# Reading a Helical Interface: A Minibinder on a CHAD Domain

The target was a CHAD domain-containing protein from Strongyloides, and the sequence shown may be one domain of it. CHAD stands for conserved histidine alpha-helical domain. The binder was a minibinder of 92 residues.

Target sequence: MSALDPKKLNEKIVSLRKVIKKAKVHLFRHHSRAILKLKNSKNDANLPKIERLEEELNVIKNIKPDPLSKIALVNTKTKDELLTNLKGKTPEERVEAKLLFVPVFEKEIDKFREQYPKWYQEVPFFLQRFGMIAKERKVKASGKDVIVHN

Starting binder sequence: SLSAAEKALFFSGLDEQEQEIIIQALRNMSEEQFREYIQFVAENGISPDQFEEALRSLEAESPSPALREQVRIVREKLRAMRAEEAAESESS

This is the structural model for those sequences.
């Protein structure tokens, strides 16, 4: 078992981009089906829930993978803690919580935690230390004249 | 150990979203996890006094009321942990 380091953390964040893309597709489809079912009920009592789910669809489209990866990699709360206490959360926070537990994403985070059992102390520390380096590697790896945004 | 440049960038080199992510993570840790994290940070060259000063500076400089409140909560968590450790040392 090797200890986590900034290079390995960055490699995981990069690898999670495709996993998050799949998770977003999964959640988007789930939300779309739920909205259709509620609309087909033709029950005006469902209109507020339809509106909330449609708002969340827009959030799913716009969520950026790297911030979500960092949220997932540092998260110490359980599924129950995040998903049963949604009152007062913004649409962004609700979608983030739901994405964390899409199976393909949750499985990849579980694999990381099995490999690095002290992830909860190491990840926050290394994100701090090498956030700027990770941004520079991303720019260099793409080979493009891309402006690094804060 | 960390270079001087790395210590200077401990929180101030992050954008606000990254600061929020890290501070929220620290807030959400159990007491045992937080104690282990502080010890890990100290083993890597940032003493608890330096860490507390970094948190104080982040609170003072942050334009976000929500982030300032979260930092305040983490600062109190650190003080409580250190007070408990001091009490445990006296009883042993």
């Amino acid at each position: 078992m090797s200890a986590l380091d900034p290079k390995k953390l960055n490699e995981k964040i990069v690898s999670l981009r495709k996993v998050i893309k799949k998770a977003k597709v999964h959640l988007f489809r789930h939300h779309s089906r739920a909205i259709l079912k509620l609309k087909n009920s033709k029950n005006d009592a469902n209109l507020p829930k339809i509106e909330r789910l449609e708002e969340e669809l827009n959030v799913i489209k716009n969520i950026k993978p790297d911030p979500l990866s960092k949220i997932a990699l540092v998260n110490t709360k359980t599924k129950d803690e995040l998903l049963t206490n949604l009152k007062g959360k913004t649409p962004e926070e609700r979608v983030e919580a739901k994405l964390l537990f899409v199976p393909v994403f949750e499985k990849e985070i579980d694999k990381f935690r099995e490999q690095y059992p002290k992830w909860y102390q190491e990840v926050p520390f290394f994100l701090q230390r090498f956030g700027m380096i990770a941004k520079e590697r991303k720019v260099k790896a793409s080979g493009k004249d891309v402006i690094v945004h804060n | 150990s960390l270079s001087a440049a790395e210590k200077a960038l401990f929180f101030s080199g992050l954008d606000e979203q990254e600061q929020e992510i890290i501070i929220q993570a620290l807030r959400n840790m159990s007491e045992e996890q937080f104690r282990e994290y502080i010890q890990f940070v100290a083993e890597n060259g940032i003493s608890p006094d330096q860490f507390e000063e970094a948190l104080r500076s982040l609170e003072a400089e942050s334009p976000s009321p929500a982030l300032r409140e979260q930092v305040r909560i983490v600062r109190e968590k650190l003080r409580a942990m250190r007070a408990e450790e001091a009490a445990e040392s006296e009883s042993s």

Structures and changes in binding alike were computed, never measured in a laboratory.

## The site

The binder faced two helical stretches of the target. The first ran through Pro67, Lys70, Ile71 and Val74 and ended in a loop holding Thr76 and Lys77. The second ran from Tyr120 to Glu136 and offered a largely greasy face, including Phe125, Phe126, Leu127 and Met132, with polar Gln121 and Gln128 among them.

Three binder helices met this surface. On helix 1, Phe10 lay against target Phe125 and Gln128, and Phe11 also touched Gln128. On helix 2, Glu18 formed a salt bridge with target Lys70, Ile21 covered Lys70 and Ile71, Ile22 covered Leu127 and Gln128, and Ala25 sat on Val74. On helix 3, Glu36 hydrogen-bonded to target Tyr120, while Tyr37 and Phe40 surrounded Phe125. This starting design was the first incumbent.

## Gln17 to Tyr, Glu18 to Asn

The mutant with glutamine 17 to tyrosine and glutamic acid 18 to asparagine was predicted to underperform the incumbent in binding the target. Both positions lie on helix 2. Tyr17 kept the contact with target Pro67, and Ile21 gained one with Val74. Asn18, however, met target Lys70 with a hydrogen bond where Glu18 had made a salt bridge. Losing the negative charge opposite a lysine may explain the decline, although the two replacements were not separated. The starting design remained the incumbent.

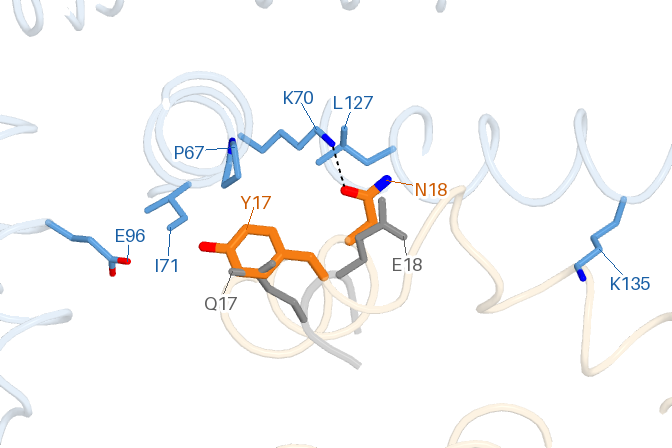
Glutamine 17 to tyrosine and glutamic acid 18 to asparagine near target Pro67 and Lys70, with old side chains in gray, new ones in orange and target residues in blue. Only one of the repeated predictions is pictured each time, with dashes for its possible hydrogen bonds; the description keeps to bonds found in a majority of the models.

## Phe10 to Met, Ile21 to Thr, Tyr37 to Pro

Predicted binding verdict for phenylalanine 10 to methionine, isoleucine 21 to threonine and tyrosine 37 to proline in the binder: much worse. The model could not place this mutant reliably, so it offered no new contacts to interpret. The incumbent's Phe10 and Tyr37 both touched target Phe125, and its Ile21 covered Lys70 and Ile71. Proline fits poorly within a helix, so it may have contributed, but the trial could not single it out. The incumbent was unchanged.

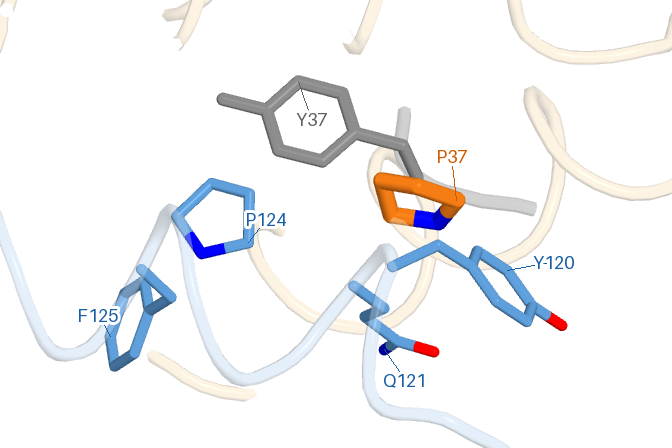
Tyrosine 37 to proline, shown with target Tyr120, Gln121, Pro124 and Phe125.

## Gly13 to Ser, Leu14 to Trp, Ile21 to Val

The binder with glycine 13 to serine, leucine 14 to tryptophan and isoleucine 21 to valine was predicted to be a far weaker hit than the incumbent. Yet Trp14 still rested on target Gln128, as Leu14 had. Val21 held Lys70 and Ile71 and added Val74, while Ser13 only grazed Lys135. The one listed loss was the contact between binder Phe11 and target Gln128. These contacts do not explain so large a drop. None of the replacements was kept.

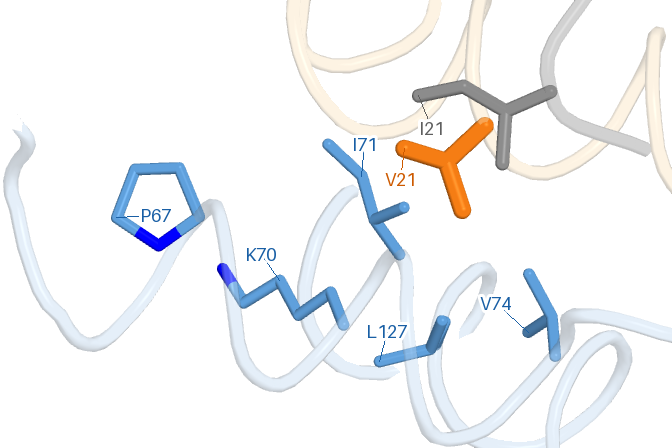
Isoleucine 21 to valine, shown with target Pro67, Lys70, Ile71, Val74 and Leu127.

## Leu2 to Met, Ala25 to Val, Glu36 to Asp

Carrying leucine 2 to methionine, alanine 25 to valine and glutamic acid 36 to aspartic acid, the complex was predicted to be less stable than the incumbent's. Met2 reached target Phe125 and Met132 as well as Arg129, the only one of the three that Leu2 had touched, and Leu9 gained Met132. Val25 stayed on Val74, and Asp36 preserved the hydrogen bond to Tyr120. Elsewhere, Phe11 lost Gln128, Gln17 lost Pro67 and Ile21 lost Lys70. Those losses may have outweighed the gains, but no single replacement can be blamed. The incumbent stood.

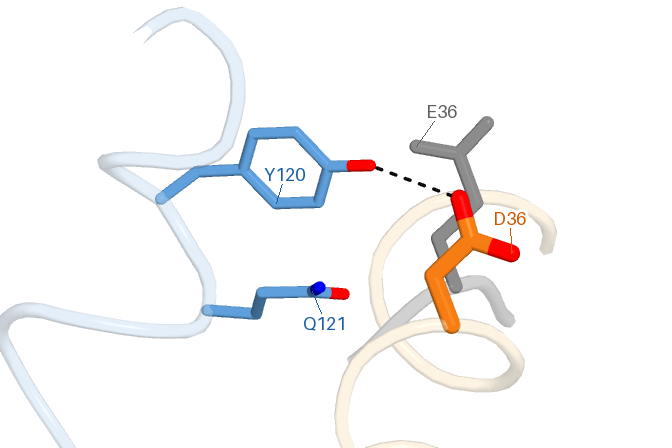
Glutamic acid 36 to aspartic acid, shown with target Tyr120 and Gln121.

## Phe10 to Asn, Ile21 to Met

The mutant with phenylalanine 10 to asparagine and isoleucine 21 to methionine was predicted to bind the target far less well than the incumbent. Met21 retained target Lys70 and Ile71. Asn10 made no lasting contact, whereas Phe10 had covered Phe125 and Gln128, and Gln17 also lost Pro67. A small polar side chain is a poor substitute for an aromatic one beside Phe125, which probably contributed to the result. The starting design was retained.

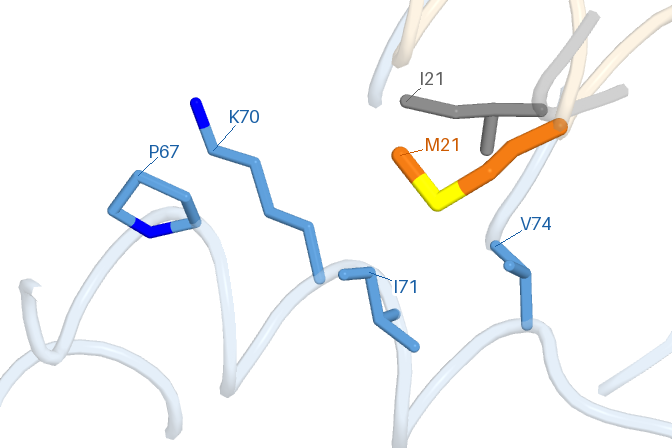
Isoleucine 21 to methionine, shown with target Pro67, Lys70, Ile71 and Val74.

## Phe11 to Met, Asp15 to Glu, Ile22 to Gly

Predicted binding verdict for phenylalanine 11 to methionine, aspartic acid 15 to glutamic acid and isoleucine 22 to glycine in the binder: much worse. The binder shifted on the target. Gly22 only skimmed Gln128 and no longer covered Leu127, Met11 lost its hold on Gln128, and residue 15 had no steady contact before or after. Phe10 lost Phe125, Asn28 lost its backbone hydrogen bond to Thr76, and Glu36 no longer lay against Tyr120. New contacts from Glu18 to Lys70 and from Val41 to Phe125 did not compensate. Glycine has no side chain to fill the space left by isoleucine, a plausible part of the cause. Nothing was carried forward.

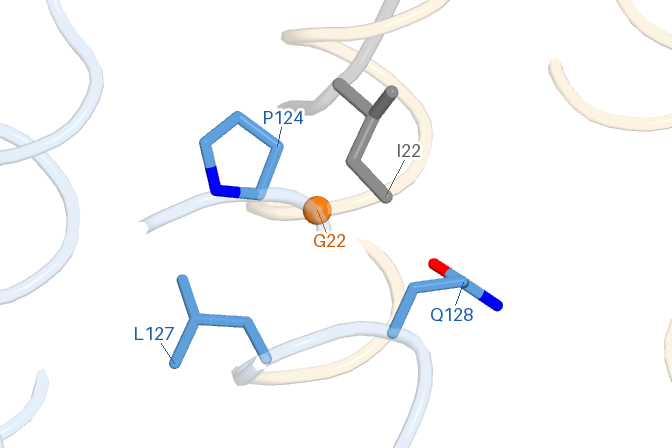
Isoleucine 22 to glycine, shown with target Pro124, Leu127 and Gln128.

## Leu14 to Phe, Ile22 to Asn, Gln33 to Phe

The binder with leucine 14 to phenylalanine, isoleucine 22 to asparagine and glutamine 33 to phenylalanine was predicted to be a far weaker hit than the incumbent. Its position on the target could not be modelled with confidence, so its contacts are unknown. In the incumbent, Leu14 touched target Gln128, Ile22 covered Leu127 and Gln128, and Gln33 lay against Tyr120. Asparagine's polarity suits the neighborhood of Leu127 poorly and may have contributed. The incumbent held its place.

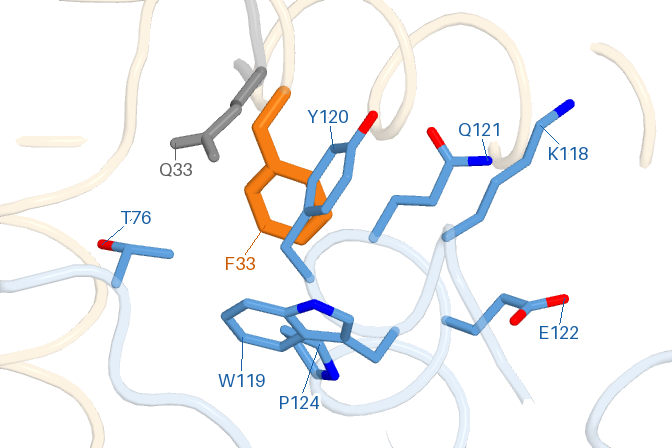
Glutamine 33 to phenylalanine, laid onto the earlier design's pose, with target Tyr120, Gln121 and nearby residues.

## Ile22 to Phe, Ala25 to Met

Carrying isoleucine 22 to phenylalanine and alanine 25 to methionine, the complex was predicted to be far less stable than the incumbent's. Again the model settled on no dependable placement. Ile22 had covered target Leu127 and Gln128, and Ala25, on the same helix, had sat against Val74. Both replacements were hydrophobic but larger, so crowding is a reasonable suspicion, though not one this trial could test. Neither was adopted.

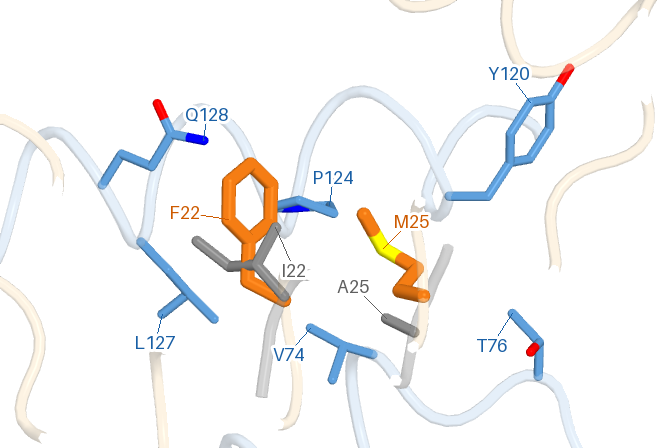
Isoleucine 22 to phenylalanine and alanine 25 to methionine, shown with target Val74, Leu127 and Gln128.

## Phe10 to Asn, Gln17 to Phe, Tyr37 to Thr

The mutant with phenylalanine 10 to asparagine, glutamine 17 to phenylalanine and tyrosine 37 to threonine was predicted to bind the target far less well than the incumbent. Phe17 touched Pro67, Lys70 and Ile71, more than Gln17 had. Asn10 formed a backbone hydrogen bond to Gln128 and met Met132, but it left Phe125. Thr37 kept Gln121 and also left Phe125. Lys7 and Leu9 gained contacts with Arg129 and Gln128, while Phe11, Ile21 and Glu36 each lost one. Removing two aromatic side chains from around Phe125 may have cost more than the new contacts returned. The incumbent did not change.

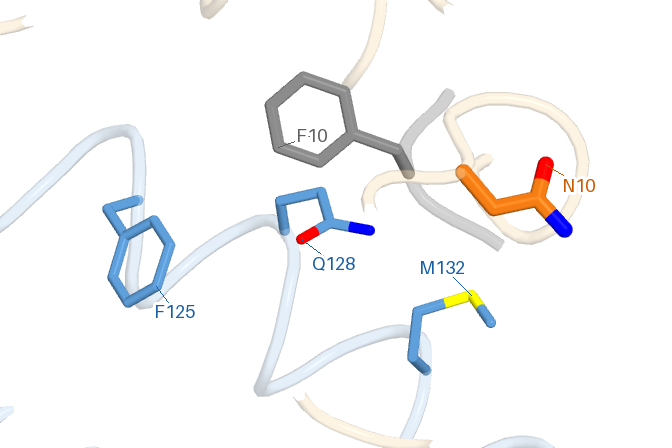
Phenylalanine 10 to asparagine, shown with target Phe125, Gln128 and Met132.

## Phe11 to Met, Asn44 to Gln

Predicted binding verdict for phenylalanine 11 to methionine and asparagine 44 to glutamine in the binder: improved. Met11 touched target Gln128, just as Phe11 had, and Gln44 touched Phe125, just as Asn44 had. With the partners unchanged, the contacts do not explain the gain, and the two replacements cannot be ranked against each other. Both were carried forward, and this mutant became the incumbent.

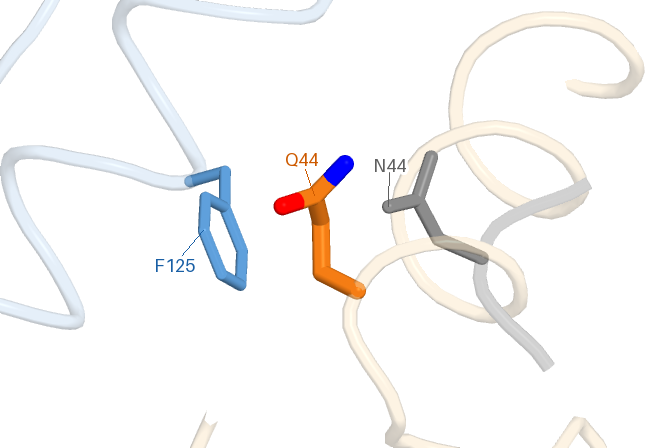
Asparagine 44 to glutamine, shown with target Phe125.

## Ala25 to Gly, Glu36 to Asp, Gln44 to His

The binder with alanine 25 to glycine, glutamic acid 36 to aspartic acid and glutamine 44 to histidine was predicted to be a hit comparable to the incumbent. Gly25 only brushed target Val74 and Thr76. Asp36 kept its hydrogen bond to Tyr120, and His44 stayed on Phe125. Ile21 gained Pro67, Gln33 gained Thr76, and Met29 formed a backbone hydrogen bond to Thr76, while Leu2 lost Arg129 and Ile22 lost Pro124. Gains and losses may have roughly cancelled. The replacements were not carried forward.

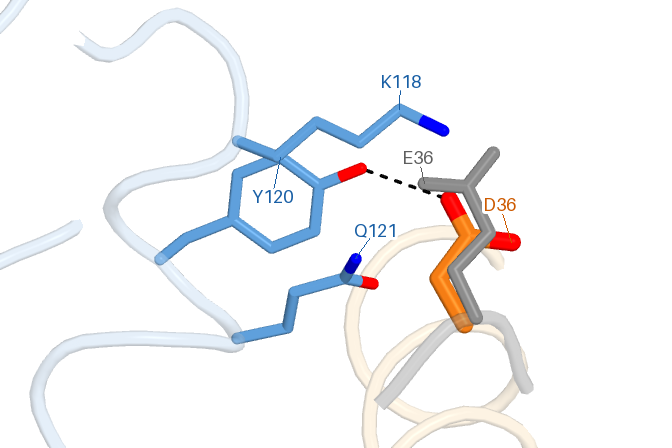
Glutamic acid 36 to aspartic acid, shown with target Lys118, Tyr120 and Gln121.

## Glu18 to Phe, Phe40 to Met

Carrying glutamic acid 18 to phenylalanine and phenylalanine 40 to methionine, the complex was predicted to be far less stable than the incumbent's. No trustworthy placement emerged. Glu18 had formed the salt bridge with target Lys70, and Phe40 had touched Gln121, Glu122, Phe125 and Phe126. Phenylalanine cannot supply the charge that paired with Lys70, which may be part of the reason, but the effect of Met40 was not isolated. The incumbent remained.

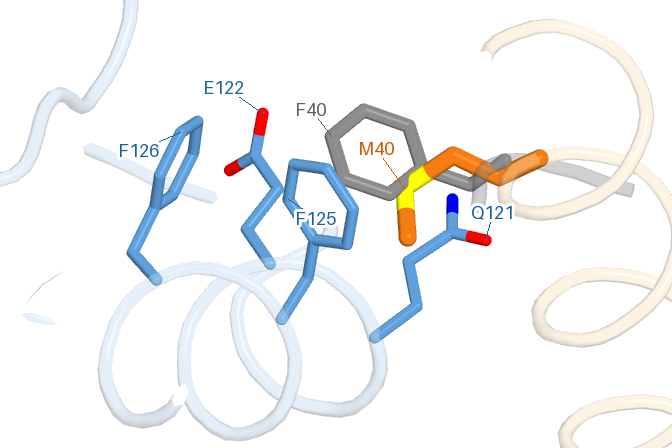
Phenylalanine 40 to methionine, shown with target Gln121, Glu122, Phe125 and Phe126.

## Gly13 to Ala, Gln17 to Ile, Ile22 to Val

The mutant with glycine 13 to alanine, glutamine 17 to isoleucine and isoleucine 22 to valine was predicted to underperform the incumbent in binding the target. The binder shifted in its pose. Ala13 settled on target Met132, which Gly13 had only grazed, and Val22 kept Pro124, Leu127 and Gln128. Ile17 made only glancing contact with Pro67, Leu9 lost Lys135, and Phe10 lost Met132. These weakened contacts may account for the decline, without showing which replacement caused it. All three were set aside.

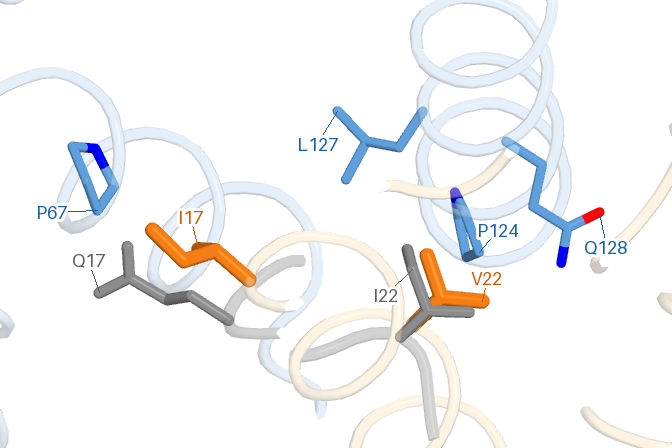
Glutamine 17 to isoleucine and isoleucine 22 to valine, shown with target Pro67, Pro124, Leu127 and Gln128.

## Ser3 to Thr, Glu6 to Gln, Asn28 to Asp

Predicted binding verdict for serine 3 to threonine, glutamic acid 6 to glutamine and asparagine 28 to aspartic acid in the binder: improved. Glu6 had paired with target Arg129 but sat close to Glu136, which carries the same charge. Gln6 gave up that salt bridge and hydrogen-bonded to Glu136. Asp28 kept the backbone hydrogen bond to Thr76 and added a salt bridge with Lys77. Thr3 merely grazed Glu136, as Ser3 had. Leu2 exchanged Phe125 and Arg129 for Met132, Tyr37 gained Pro124, and Val41 gained Phe125. Better-matched charges offer a likely explanation, though the replacements were tested only together. All three joined Met11 and Gln44 in the new incumbent.

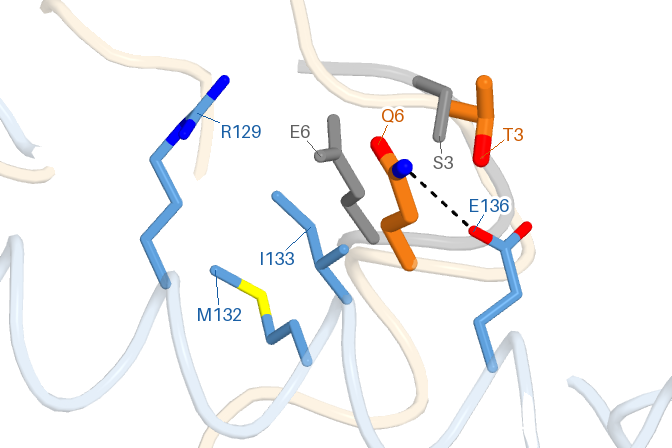
Serine 3 to threonine and glutamic acid 6 to glutamine, shown with target Arg129, Met132, Ile133 and Glu136.

## Ala25 to Tyr, Asp28 to Trp

The binder with alanine 25 to tyrosine and aspartic acid 28 to tryptophan was predicted to be a far weaker hit than the incumbent. The model found no reliable placement. Ala25 had rested on target Val74, and Asp28 had held Thr76 and Lys77. Two bulky aromatic side chains replaced two smaller ones, and the charge facing Lys77 disappeared; either change could have contributed. Neither replacement was kept.

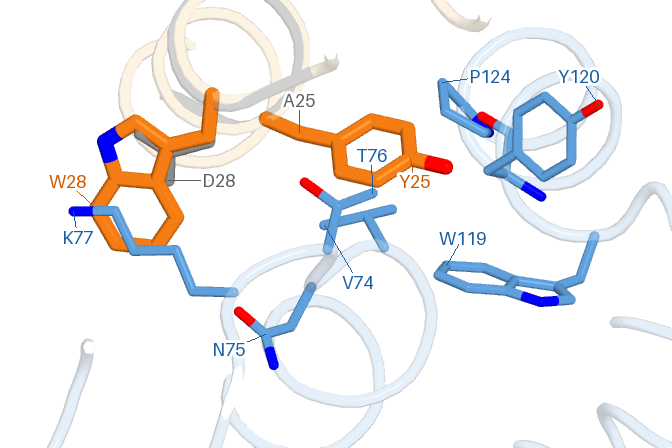
Alanine 25 to tyrosine and aspartic acid 28 to tryptophan, laid onto the earlier design's pose, with target Val74, Thr76 and Lys77.

## The final design

The best design overall was therefore the mutant carrying threonine 3, glutamine 6, methionine 11, aspartic acid 28 and glutamine 44. It was predicted to bind far better than the starting design, and its interface was modelled with confidence.

Final binder sequence: SLTAAQKALFMSGLDEQEQEIIIQALRDMSEEQFREYIQFVAEQGISPDQFEEALRSLEAESPSPALREQVRIVREKLRAMRAEEAAESESS

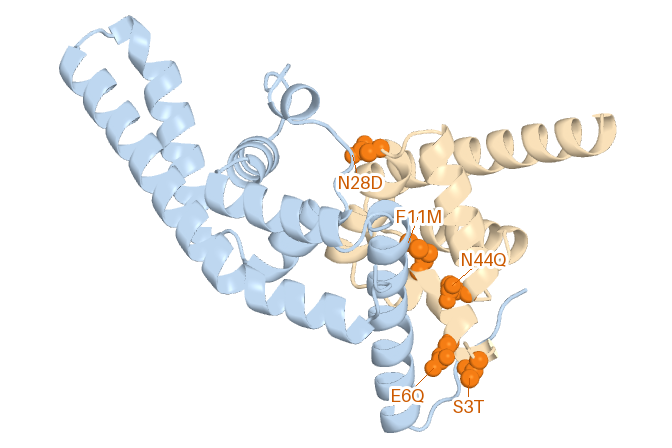
The whole final complex, with the target in pale blue, the binder in pale orange and the side chains that differ from the start as orange spheres.

## What this target wants from a binder

The predictions favored aromatic side chains around target Phe125: phenylalanine at binder positions 10 and 40 and tyrosine at 37. Every mutant that replaced one of them fared far worse, though always alongside other changes. Position 22 favored isoleucine against Leu127 and Gln128. Glycine, asparagine and phenylalanine there accompanied large declines, and valine a smaller one despite keeping its contacts.

Charge mattered by location. The predictions favored glutamic acid at 18 facing target Lys70, aspartic acid at 28 facing Lys77, and neutral glutamine at 6 near Glu136. At 36, glutamic acid and aspartic acid both kept the hydrogen bond to Tyr120.

Position 25, against Val74, appeared to want a small side chain: glycine appeared in a comparable mutant, while valine, methionine and tyrosine appeared in weaker ones. Glutamine at 17 was never improved upon, even when phenylalanine made more contacts. Position 44 accepted glutamine or histidine beside Phe125. Methionine at 11 appeared in one much weaker mutant and one stronger one, so its value seems to depend on its companions.

The designs to avoid, on these predictions, put polar residues against the greasy surface, bulk against Val74, or uncharged side chains opposite the lysines. Because most replacements were tested in groups, these remain preferences to test one at a time.